Q: What are the two sequences?

A: The target, a bacterial acyl-CoA thioester hydrolase: MDNLKYRTAQIRVRYSETDQMGVVYHANYLSWFEVGRTDFLRASGLSYFELEQKGVLLPVIDAELSFKKPAKYDDVVEIRTSIAELTPVRLQFRYEIYRAADETLLVTGITKHVFANREFKPLRLPKLLPEVYQWLEEQLSI

The starting design, an 81-residue minibinder: EYTVRLRFEYYKSPDGEKMAELTVEVRDENGKVLDSARIVVSIDGKDYSVFFFEIDGKVIVIIFDKDGNEVEKVVLPFKKR

Q: Where does it sit?

A: Binder strand 1 pairs with the target strand running from Ile61 to Phe67. Binder strand 4 lies against target Tyr25 to Leu30, while binder Tyr10, Lys18 and Ile43 gather around target Phe120. All structures and binding outcomes here are computed predictions, not measurements.

Q: What does the first trial, Tyr2→Phe + Phe52→Leu, do?

A: Predicted affinity rises sharply. Phe2, on strand 1, keeps its contacts with target Phe67 but loses those with His26. On strand 4, position 52 trades a backbone hydrogen bond to target Ala27 for bonds to Asn28 and Tyr29, still touching Leu30 and Leu65. The smaller leucine may let the strand seat better, though the pair shares the credit. This becomes the template, the best design so far, on which further trials build.

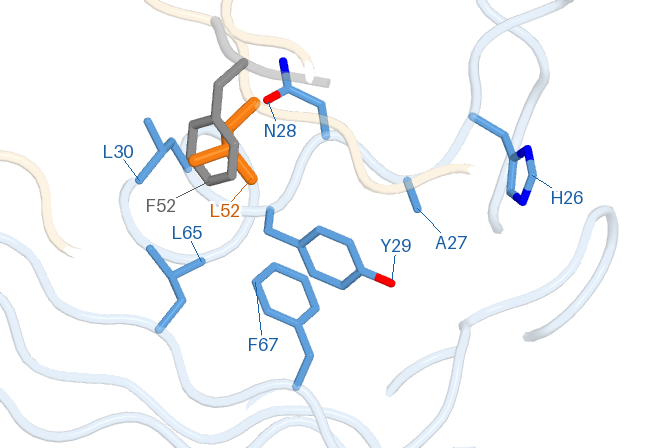
Phe52→Leu near target Asn28, Tyr29 and Leu30, with the old side chain gray, the new one orange and target residues blue. Each close-up shows one of several predicted models, with close polar atoms joined by dashes; some don't hold up in repeat predictions, and the text doesn't count them.

Q: And Leu6→Lys?

A: The calculation strongly disfavors it and finds no reliable binding arrangement. Leu6 lies against target Ala63 within the strand pairing, where a charge is probably costly to bury.

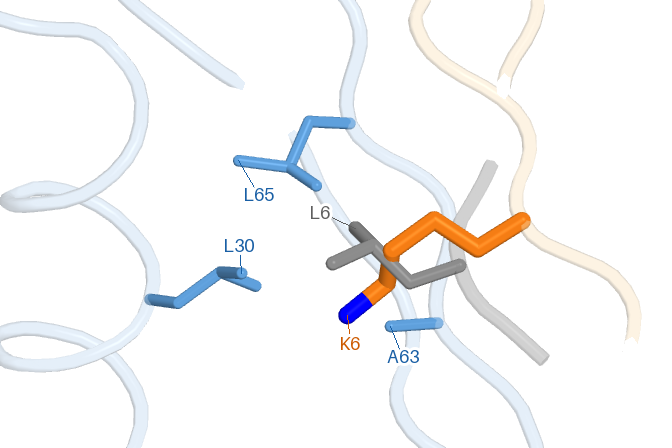
Leu6→Lys with target Leu30, Ala63 and Leu65.

Q: What about Val50→Tyr + Leu52→Lys, both on strand 4?

A: Predicted affinity falls. Position 50 gives up target Leu30 and only grazes Glu34. Lys52 rests on target Ala27, without leucine's backbone bonds or its packing against Leu30 and Leu65. Either loss could matter.

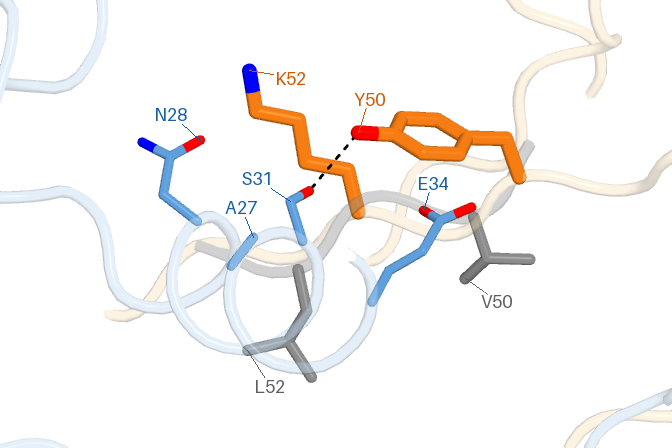
Leu52→Lys + Val50→Tyr near target Ala27, Asn28 and Glu34, with the old binder superimposed on the new pose.

Q: And Leu52→Lys + Lys73→Val?

A: The modelled interface deteriorates. Lys52 again loses those contacts, touching target Tyr25 and Ala27 instead. On strand 6, Val73 cannot make lysine's hydrogen bond to target Tyr25. Lys52 is the common suspect, although neither trial isolates it.

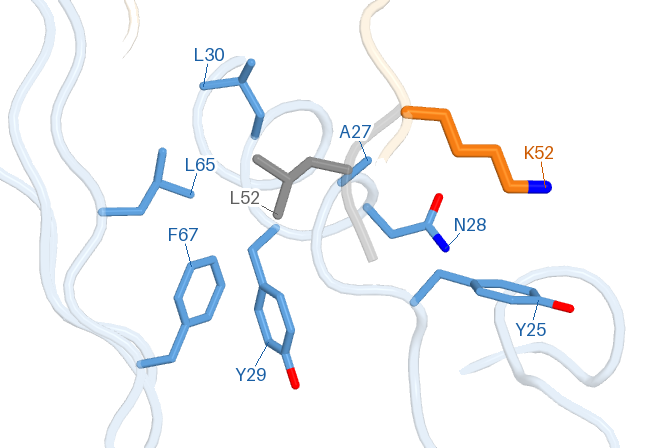
Leu52→Lys with target Tyr25, Ala27, Tyr29 and Leu30.

Q: How does Val4→Leu + Glu54→Gly fare?

A: Predicted affinity drops steeply. Leu4 keeps its backbone bond to target Leu65 and adds packing there, but Gly54, on strand 4, loses contact with target Phe67. Glycine may both leave a gap and loosen the strand, though the two effects of this trial's substitutions cannot be separated.

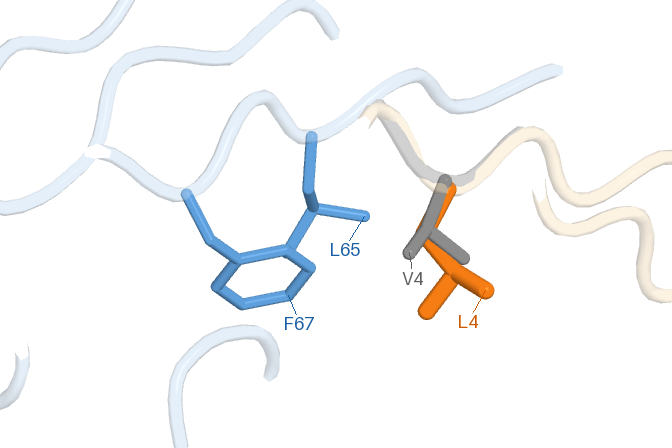
Val4→Leu beside target Leu65 and Phe67.

Q: What about Glu54→Leu?

A: It is expected to enhance affinity. Glutamate touches target Phe67, whereas leucine reaches both Phe67 and Tyr29. A nonpolar side chain probably suits these aromatic rings better than a carboxylate. Leu54 joins the template.

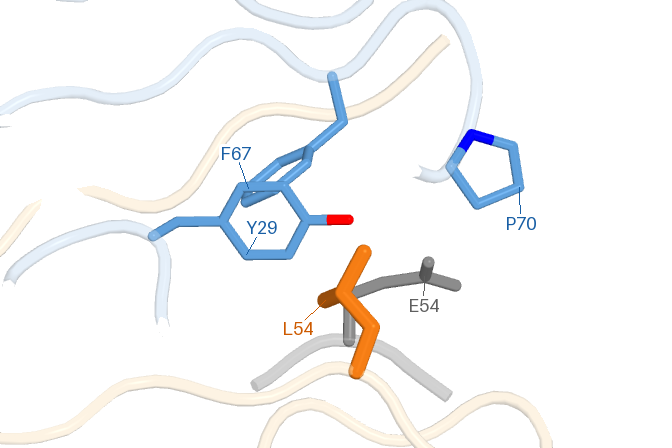
Glu54→Leu with target Tyr29 and Phe67.

Q: Val4→Ile?

A: Predicted affinity decreases. Ile4 has the same target partners as valine, Leu65 and Phe67, while binder Leu6 slips off target Leu30. The contacts offer no clear explanation, though the extra bulk may fit poorly.

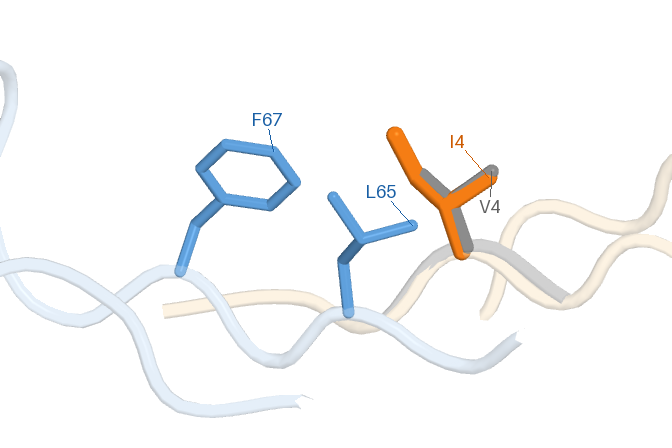
Val4→Ile beside target Leu65 and Phe67.

Q: Lys12→Ile, further along strand 1?

A: Predicted affinity is essentially unchanged. A salt bridge to target Glu119 gives way to packing on Phe120, apparently an even trade. The template keeps Lys12.

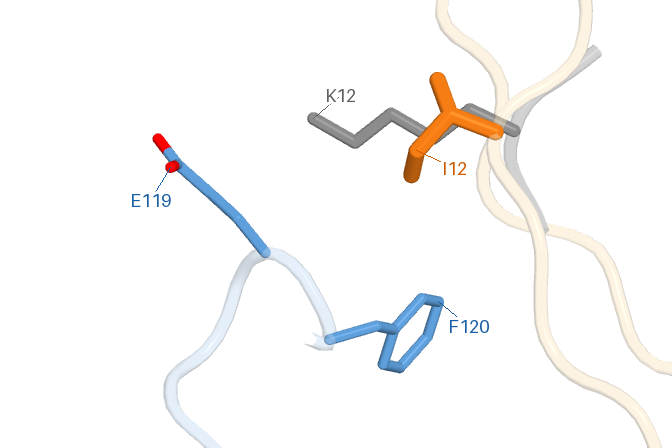
Lys12→Ile with target Glu119 and Phe120.

Q: What does Leu6→Pro do?

A: The modelled interface deteriorates badly. Pro6 retains a backbone bond to target Ala63 and touches Ala63 and Leu65, so the contacts hardly show why. Proline lacks an amide hydrogen and restricts the backbone, which probably strains the strand pairing.

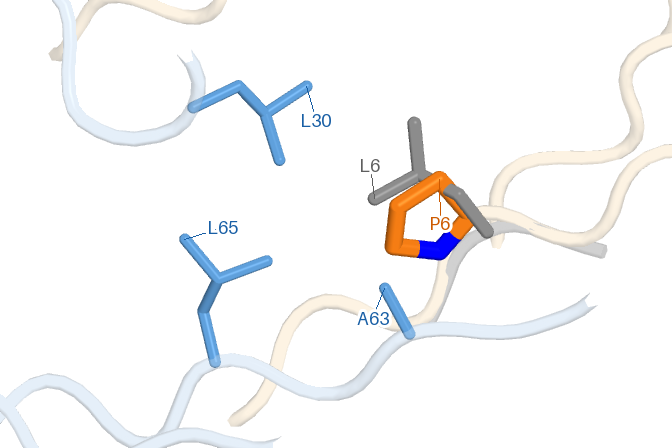
Leu6→Pro with target Leu30, Ala63 and Leu65.

Q: And Ile43→Met + Leu52→Val?

A: This pair is expected to reduce affinity greatly. Met43, in a loop, only brushes target Phe120, which isoleucine packs against. Val52 keeps the backbone bonds and target Leu30 but no longer reaches Phe67. Packing thins in two places at once.

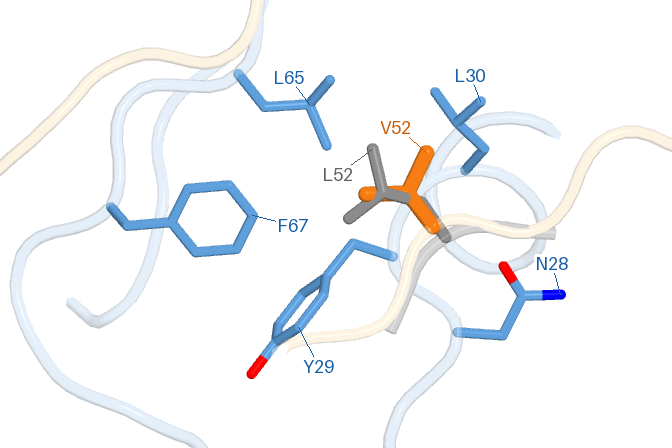
Leu52→Val with target Asn28, Tyr29, Leu30 and Phe67.

Q: What about reverting with Phe2→Tyr?

A: Predicted affinity falls. The backbone bond to target Phe67 survives, but packing against that residue is lost. The added hydroxyl may shift the ring, suggesting that Phe2 contributes to the first trial's gain.

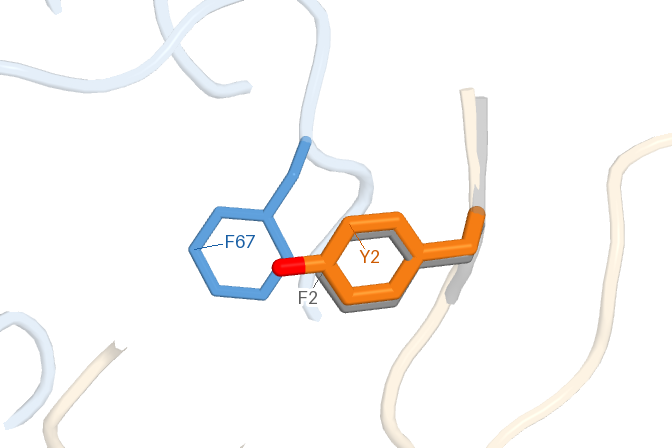
Phe2→Tyr beside target Phe67.

Q: Lys46→Phe + Phe51→Glu?

A: The calculation favors this pair. In its loop, Lys46 has no lasting target contact, while Phe46 nestles against target Leu57, Pro59 and Phe120. On strand 4, Glu51 still touches target Asn28 and adds a hydrogen bond to it. Each plausibly matches its neighbors better, one nonpolar and one polar, but their shares are unknown. Both enter the template.

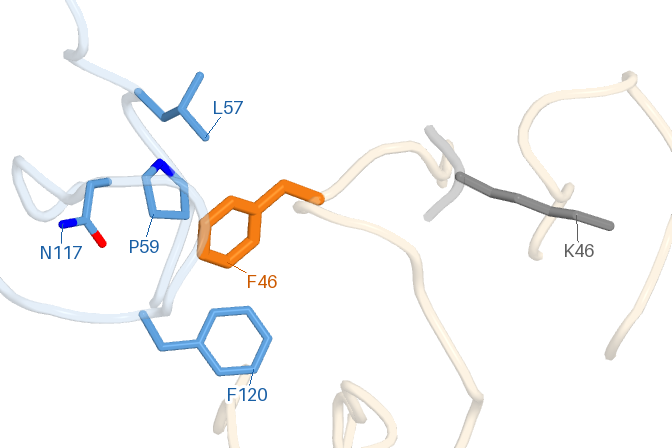
Lys46→Phe near target Leu57, Pro59 and Phe120, with the old binder superimposed on the new pose.

Q: How does Leu6→Phe fare?

A: Predicted affinity holds about level. The ring keeps target Ala63 and adds Leu30 and Leu65, while binder Leu52 loses its packing on target Tyr29. A larger hydrophobic residue seems tolerated without benefit, and Leu6 stays.

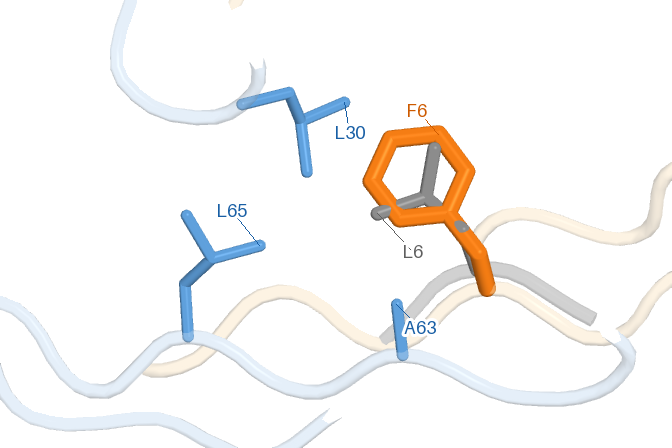
Leu6→Phe with target Leu30, Ala63 and Leu65.

Q: And Lys18→His + Leu54→Ile?

A: The modelled interface is about as good as before. His18, on strand 2, still touches target Phe120 but loses the hydrogen bond to Arg118's backbone and the salt bridge to Glu119. Ile54 keeps target Tyr29 and Phe67. Those polar links may add little, and the template stands.

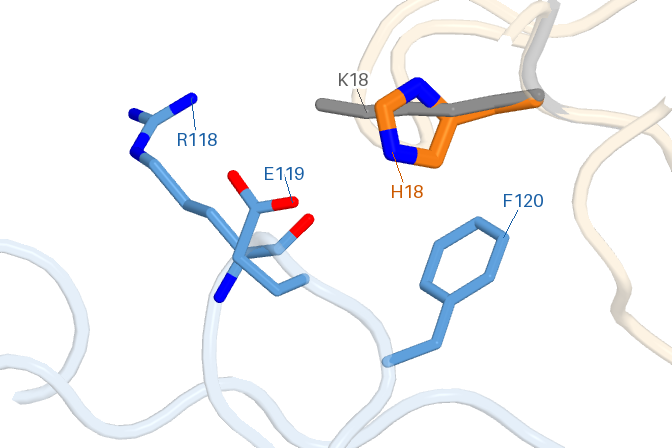
Lys18→His with target Arg118, Glu119 and Phe120.

Q: What about Leu52→Val alone?

A: Predicted affinity decreases. Valine touches only target Leu30, losing Tyr29, Phe67 and the backbone bonds, and binder Glu51 switches its hydrogen bond from target Asn28 to Ser31. Valine is probably too short to span this patch.

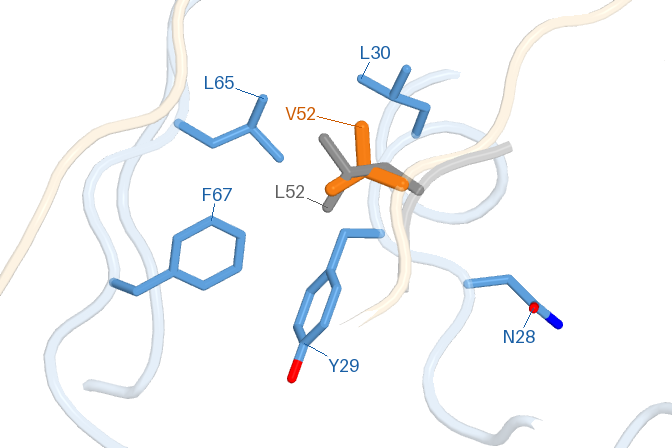
Leu52→Val with target Asn28, Tyr29, Leu30 and Phe67.

Q: Asp44→Trp + Leu52→Phe?

A: Predicted affinity falls sharply, and the binder has no dependable placement. Asp44 is a loop residue with no stable target contact, whereas Leu52 is central to the interface. Phenylalanine may crowd that spot, but the starting design accommodates it, so tryptophan could also be responsible.

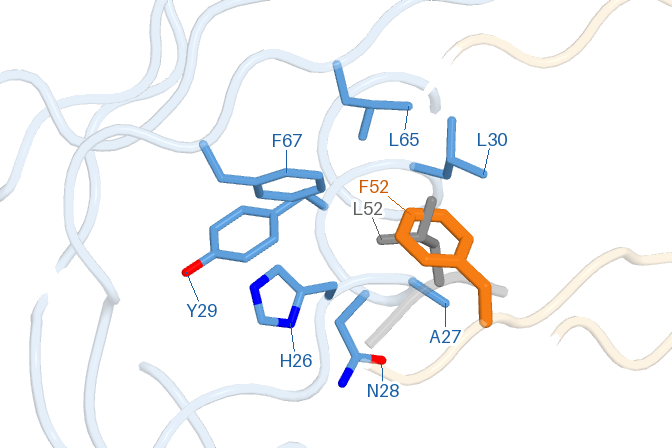
Leu52→Phe with target Asn28, Tyr29, Leu30 and Phe67.

Q: And Leu6→Glu + Ile60→Pro?

A: They are heavily disfavored by the calculation, with no convincing complex. Glu6 puts a charge where leucine meets target Ala63, and Pro60 replaces a strand 5 residue that rests on target Tyr25. A buried charge or a disrupted strand could each account for this.

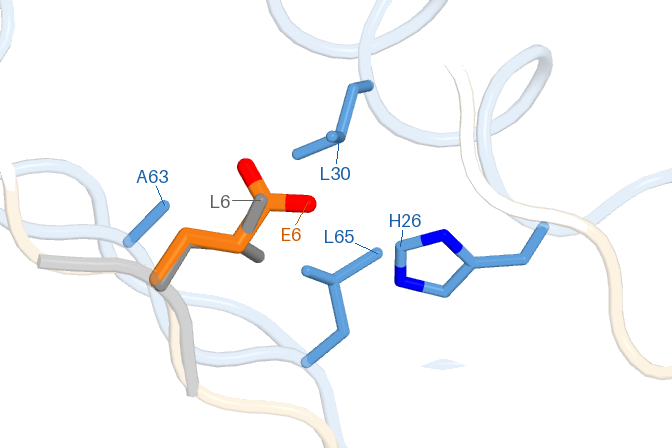
Leu6→Glu with target Leu30, Ala63 and Leu65.

Q: Which design is best overall?

A: The one carrying Tyr2→Phe + Lys46→Phe + Phe51→Glu + Phe52→Leu + Glu54→Leu. Its predicted affinity is far above that of the start, and its interface is modelled with confidence.

Its sequence: EFTVRLRFEYYKSPDGEKMAELTVEVRDENGKVLDSARIVVSIDGFDYSVELFLIDGKVIVIIFDKDGNEVEKVVLPFKKR

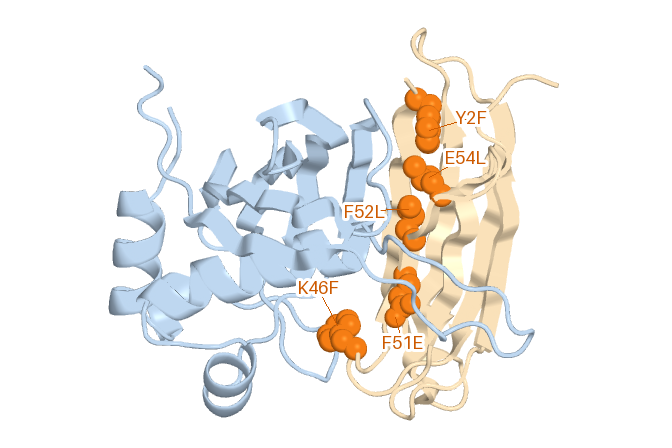
The final complex, with the target pale blue, the binder pale orange and side chains that differ from the start as orange spheres.

Q: What does this target want from a binder?

A: The predictions favor a strand whose positions 2, 4, 6 and 8 pair with target Phe67, Leu65, Ala63 and Ile61. They prefer phenylalanine at 2, valine at 4, and leucine or phenylalanine at 6.

On strand 4, they favor leucine at 52, reaching target Tyr29, Leu30 and Phe67, and leucine or probably isoleucine at 54. Binder Tyr10, Ile43 and Phe46 cover the nonpolar patch around target Phe120, and Glu51 offers Asn28 a polar partner, though Phe46 and Glu51 are supported only as a pair. The salt bridges to target Glu119 appear replaceable.

The calculations argue against charge or proline at binder position 6, tyrosine at 2, extra bulk at 4 and valine at 52. On evidence from paired substitutions only, they also discourage lysine or phenylalanine at 52 and glycine at 54.